Scientist: The target is a putative endonuclease from Bacteroidota: MKYFTYLLYSEAFDTFYKGQTNNVLERLHRHNSGREKATARYRPWKLVWFTEKKSRPEAMALERKLKNLSKERTKEFIVKYSKGAGSDV

The starting nanobody is: QGQLVESGGGLVQPGGSLRLSCADAGDSSVAFGYAWYRQAPGKERELVARIKIFGSTVYADFVKGRFTISRDNAKSTLYLQMNSLKPEDTAMYYCARSGSSGSGSAYWGQGTRVTVSA

Colleague: All structures and outcomes here are computed, and would need experiments to confirm them.

Scientist: How would Ile53Val, in CDR2, change the binder's engagement with the target?

Colleague: It weakens predicted engagement, so the starting design remains the incumbent, our best so far. Ile53 rests against target Val48 and Ile78, while the shorter valine reaches only Val48. That lost hydrophobic contact probably matters, although contacts with the target's C-terminal tail also change.

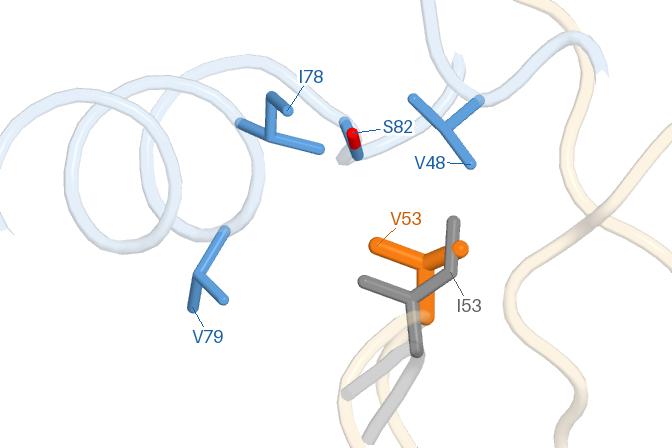
Ile53Val near target Val48 and Ile78, with the old side chain gray, the new one orange and target residues blue. The close-ups each come from a single predicted structure, whose polar contacts are dashed; a bond that most other predictions lack is treated as absent in the text.

Scientist: In which direction does Ser29Phe, in CDR1, push binding?

Colleague: Sharply downward, in the prediction. Ser29 makes a backbone-to-backbone hydrogen bond with target Leu47. With phenylalanine, no reliable binding arrangement emerges, perhaps because the ring cannot fit where the backbones meet.

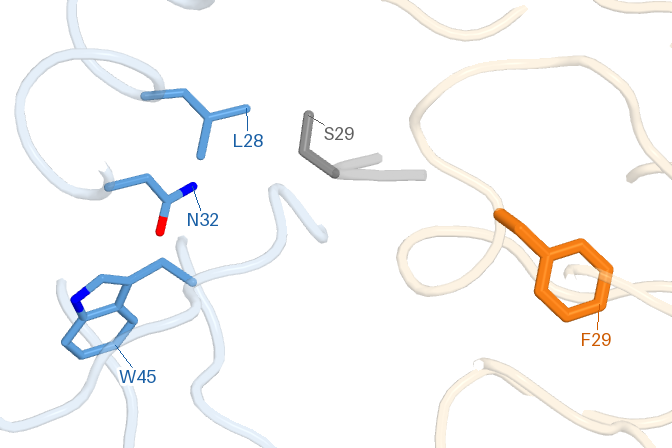
Ser29Phe laid onto the earlier pose, beside target Leu28, Asn32 and Trp45.

Scientist: Tell me what Ser29Thr/Val30Ile does to affinity.

Colleague: It raises predicted affinity, and this design becomes the incumbent. Thr29 keeps the bond to target Leu47 and adds contact with target Leu28. Val30 grazed target Leu47, and Ile30 brushes Leu25 as well. A little extra nonpolar surface may suit these leucines, but neither swap is tested alone.

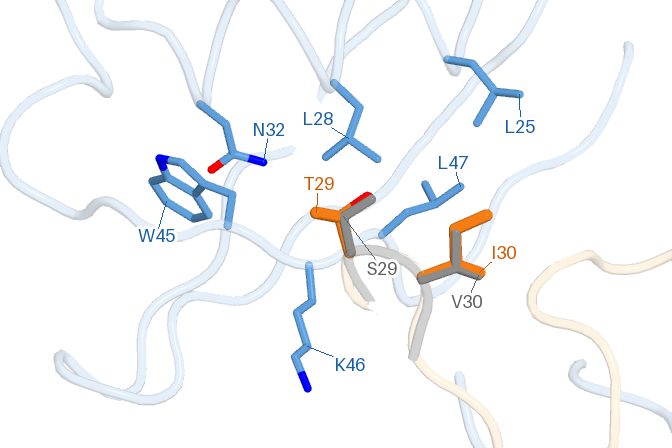
Ser29Thr/Val30Ile near target Leu25, Leu28 and Leu47.

Scientist: How would Ile30Thr change engagement from there?

Colleague: Modelled engagement weakens. Threonine sits more closely against target Leu47, but binder Thr29 loses target Leu28 and binder Ala31 loses target Val48. The smaller, polar side chain may seat CDR1 less well.

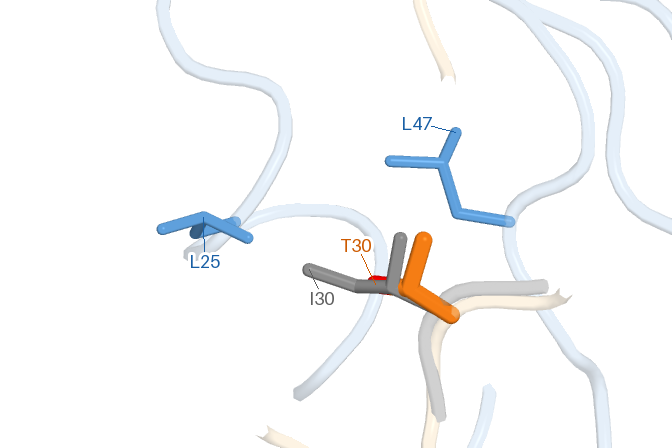
Ile30Thr beside target Leu25 and Leu47.

Scientist: Which way does Ile30Val/Phe54Thr push binding?

Colleague: Far downward, with no dependable complex predicted. In the incumbent, CDR2's Phe54 nestles among target Tyr9, Phe16, Lys75 and Ile78, a pocket threonine is unlikely to fill. That is the likelier cause, since the starting design accommodates Val30, but the swaps come together.

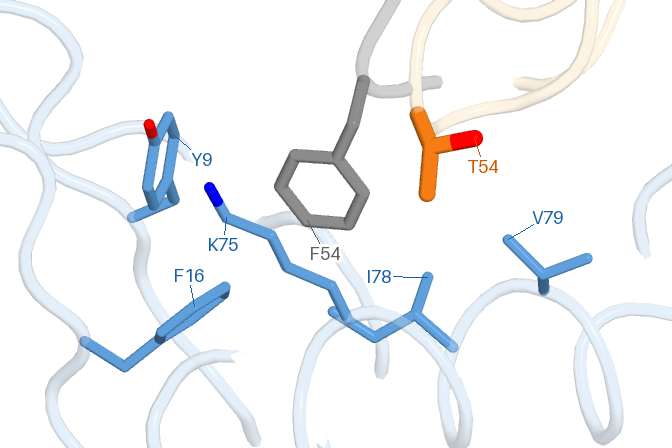
Phe54Thr among target Tyr9, Phe16, Lys75 and Ile78.

Scientist: What does Ile30Thr/Ser101His do to affinity?

Colleague: It lowers computed affinity. In CDR3, histidine trades serine's contact with target Phe50 for Trp49. Thr30 only grazes target Leu47, and CDR1 loses the same contacts with target Leu28 and Val48 as with Ile30Thr alone. Histidine evidently doesn't rescue that swap.

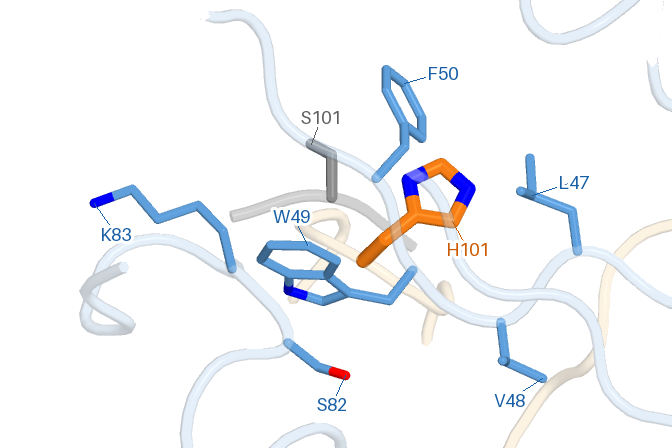
Ser101His near target Trp49 and Phe50.

Scientist: How would Ala31Ile/Gly99Val alter engagement?

Colleague: It strengthens predicted engagement, and both swaps join the incumbent. Ile31 keeps alanine's contact with target Lys46 and backbone bond to Leu47, though not its contact with Val48. Val99 gives up glycine's backbone bond to target Lys83 and finds no steady partner. The binder shifts, and its Ile30 now lies against target Leu25, Leu28 and Leu47, while its Thr29 leaves Leu28. That hydrophobic reseating may explain the gain, which can't be assigned to either swap.

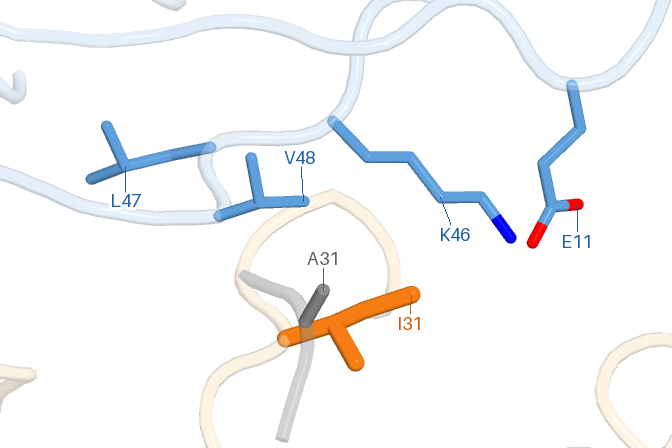
Ala31Ile near target Glu11, Lys46, Leu47 and Val48.

Scientist: In which direction does Thr29Ser/Ser98Thr move binding?

Colleague: Steeply downward, as modelled. Ser29 retains the bond to target Leu47. In CDR3, Ser98 touched target Ala85 and hydrogen-bonded to its backbone, whereas Thr98 only leans on Gly84. Binder Ile30 also leaves target Leu25 and Leu28. These losses seem to outweigh new contacts elsewhere.

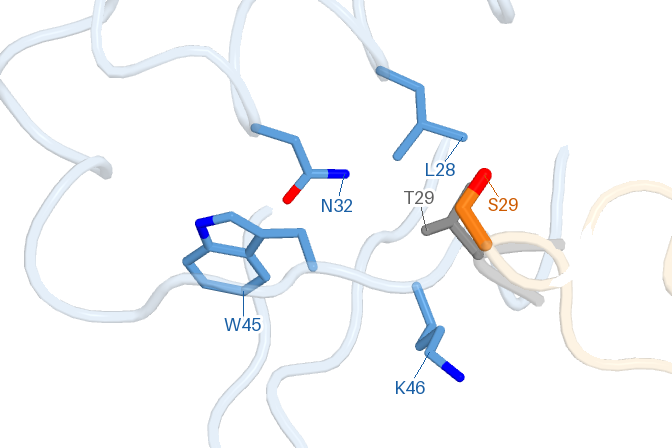
Thr29Ser beside target Leu28, Asn32, Trp45 and Lys46.

Scientist: Tell me what Ser98Gly/Gly104Ala does to affinity.

Colleague: It greatly lowers predicted affinity. Gly98 lacks the hydroxyl for bonding to target Ala85, and Ala104 loses glycine's backbone bonds to target Gly86 and Ser87. The pose shifts, and binder Phe32 leaves target Leu47 and Val48. Together, the swaps probably loosen CDR3's hold on the tail.

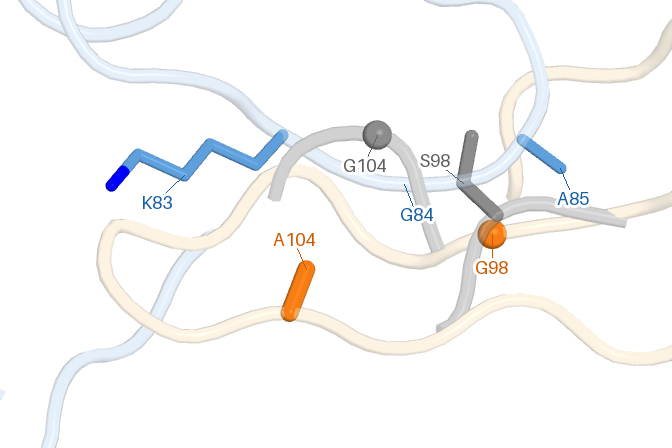
Ser98Gly/Gly104Ala near target Lys83, Gly84 and Ala85, with the old binder laid onto the new pose.

Scientist: How would Phe54Val change engagement?

Colleague: It weakens computed engagement drastically, leaving no trustworthy pose. Valine is hydrophobic, but presumably too small to replace the ring among target Tyr9, Phe16, Lys75 and Ile78. This time the effect of position 54 is isolated.

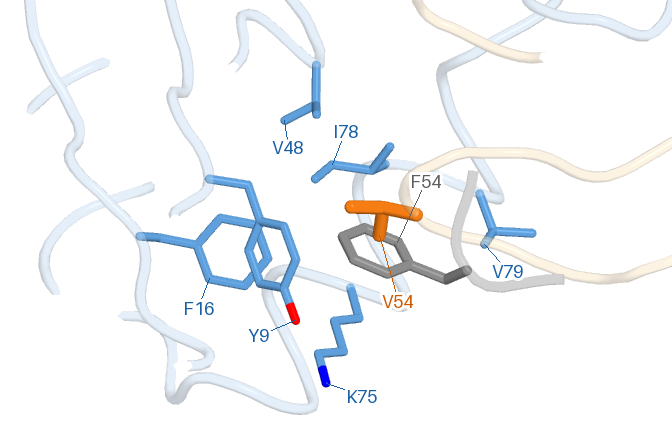
Phe54Val among target Tyr9, Phe16, Lys75 and Ile78.

Scientist: Where does Ile31Tyr/Phe32Leu send binding?

Colleague: Far downward, in the prediction. Ile31 rested on target Lys46, and Phe32 spanned the target strand from Leu47 to Phe50. Tyrosine may crowd its site, or leucine may cover too little of the strand. The design can't be placed reliably, so contacts can't decide between them.

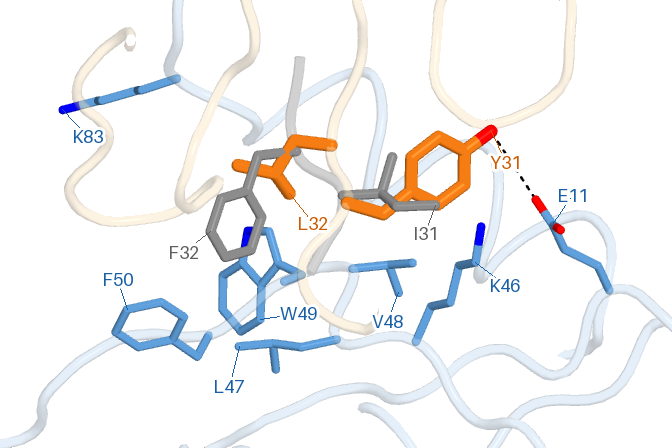
Ile31Tyr/Phe32Leu along target Lys46 through Phe50.

Scientist: What does Gly102Gln, in CDR3, do to affinity?

Colleague: It raises expected affinity and is carried into the incumbent. Glycine only skimmed target Phe50 and Lys83. Glutamine hydrogen-bonds to the backbones of target Phe50 and Tyr81 and rests on Thr51. Its long, neutral side chain appears to bridge strand and helix, outweighing binder Ile30's lost contacts with target Leu25 and Leu47.

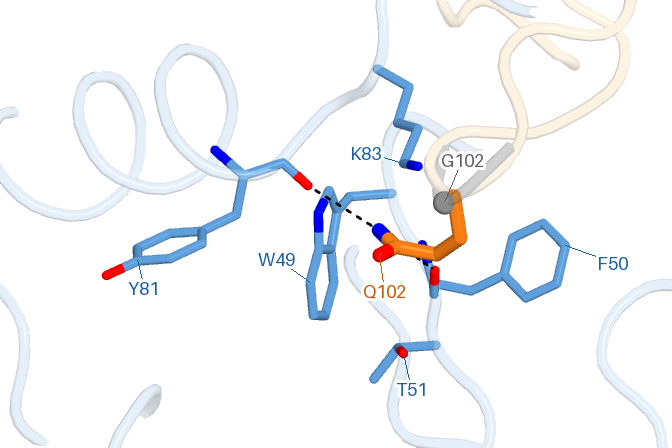
Gly102Gln near target Phe50, Thr51 and Tyr81.

Scientist: How would Gln102Asp/Ala106Tyr affect engagement?

Colleague: Predicted engagement becomes much weaker. The shorter aspartate loses both glutamine bonds and brings a negative charge near target Glu52. Tyr106 bonds to the backbones of target Ala85 and Gly86, which alanine hardly reached, but the binder's framework Tyr37 loses its own bonds to them. That looks like an exchange with little to offset the loss.

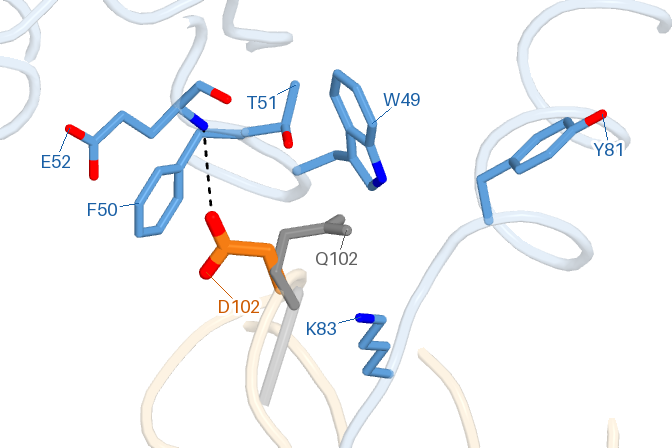
Gln102Asp near target Phe50, Thr51, Glu52 and Tyr81.

Scientist: In which direction does Ser100Gly push binding?

Colleague: Downward, as computed. Serine lay against target Phe50, and glycine instead forms backbone bonds with Val48 and Phe50. However, binder Phe32 comes away from target Leu47, Val48 and Trp49. The new bonds, and extra contacts by binder Ile31, apparently don't repay that aromatic packing.

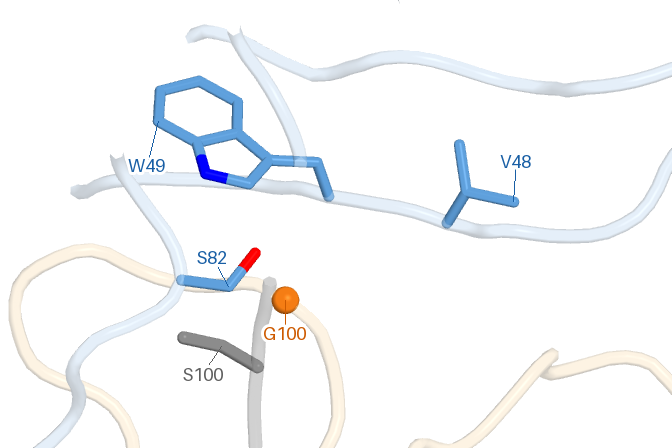
Ser100Gly near target Val48, Trp49 and Ser82, with the old binder laid onto the new pose.

Scientist: Tell me what Phe32Tyr/Gln102Ser does to affinity.

Colleague: It lowers modelled affinity severely. Tyr32 has no lasting target contact, perhaps because its hydroxyl suits the hydrophobic strand poorly. Ser102 bonds to target Thr51 but loses the bridge between Phe50 and Tyr81. Binder Lys52 also loses its bonds to target Val79 and Ser82. Either swap could be responsible.

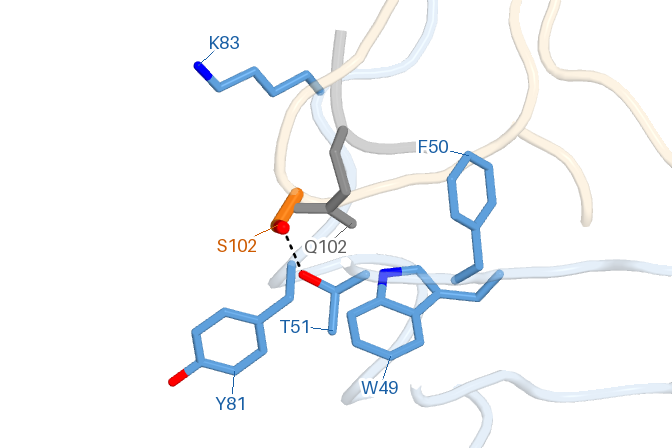
Gln102Ser near target Phe50, Thr51 and Tyr81.

Scientist: How would Ser105Asn, in CDR3, change engagement?

Colleague: It leaves predicted engagement about the same, so the incumbent keeps serine. Ser105 hydrogen-bonds to target Asp88, while asparagine merely brushes Gly86 and Asp88. The contacts don't explain why losing those bonds costs so little.

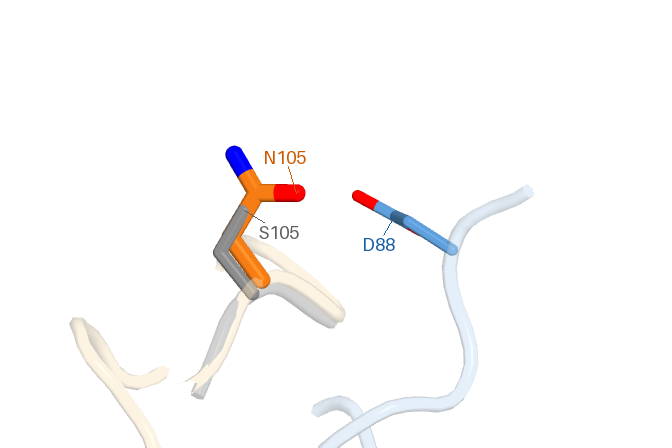
Ser105Asn beside target Asp88.

Scientist: Which way does Arg50Gln/Ser101His push binding?

Colleague: Strongly downward, by prediction. In CDR2, Gln50 keeps arginine's contact with target Gly84 but loses its bond to Ala85. His101 trades serine's bond to the backbone of target Phe50 for one to Val48, and spreads over Val48, Trp49 and Phe50. Meanwhile binder Phe32 loses most of that strand. Histidine may compete with it for space, though the swaps' effects aren't separated.

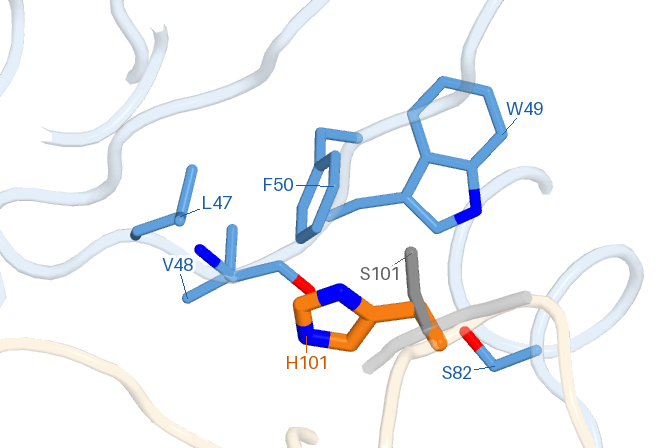
Ser101His along target Leu47 through Phe50.

Scientist: Which design is best overall?

Colleague: The one carrying Ser29Thr/Val30Ile/Ala31Ile/Gly99Val/Gly102Gln. It is predicted to bind far better than the start, with a confidently modelled interface: QGQLVESGGGLVQPGGSLRLSCADAGDSTIIFGYAWYRQAPGKERELVARIKIFGSTVYADFVKGRFTISRDNAKSTLYLQMNSLKPEDTAMYYCARSVSSQSGSAYWGQGTRVTVSA

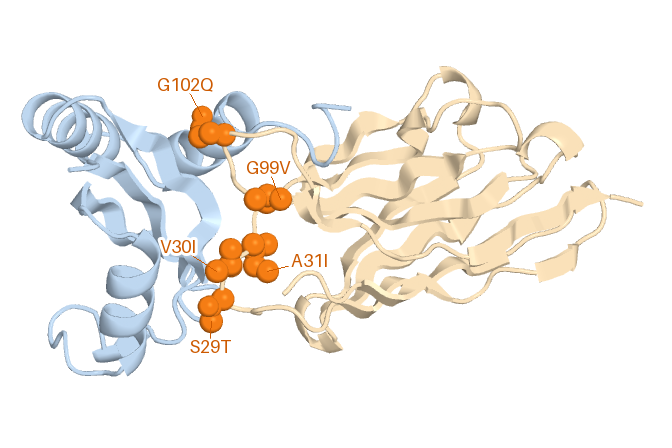
The final complex, with the target pale blue, the binder pale orange and side chains that differ from the start as orange spheres.

Scientist: What does this target want from a binder?

Colleague: The predictions favor two phenylalanines on the binder: Phe54 in the pocket by target Tyr9 and Phe16, and Phe32 across the target strand from Leu47 to Phe50. Around them, they favor modest branched side chains in binder Thr29, Ile30, Ile31 and Ile53, with the backbones of 29 and 31 bonding to target Leu47.

They also favor polar groups that reach the target's backbone. Binder Gln102 links strand and helix, while binder Tyr37, Arg50, Ser98 and Gly104 hold the tail, although the evidence for those four comes from contacts or paired swaps.

They disfavor a bulky ring at binder position 29, threonine at 30, smaller side chains at 53 or 54, and CDR3 changes that gain contacts at the expense of Phe32's hold on the strand.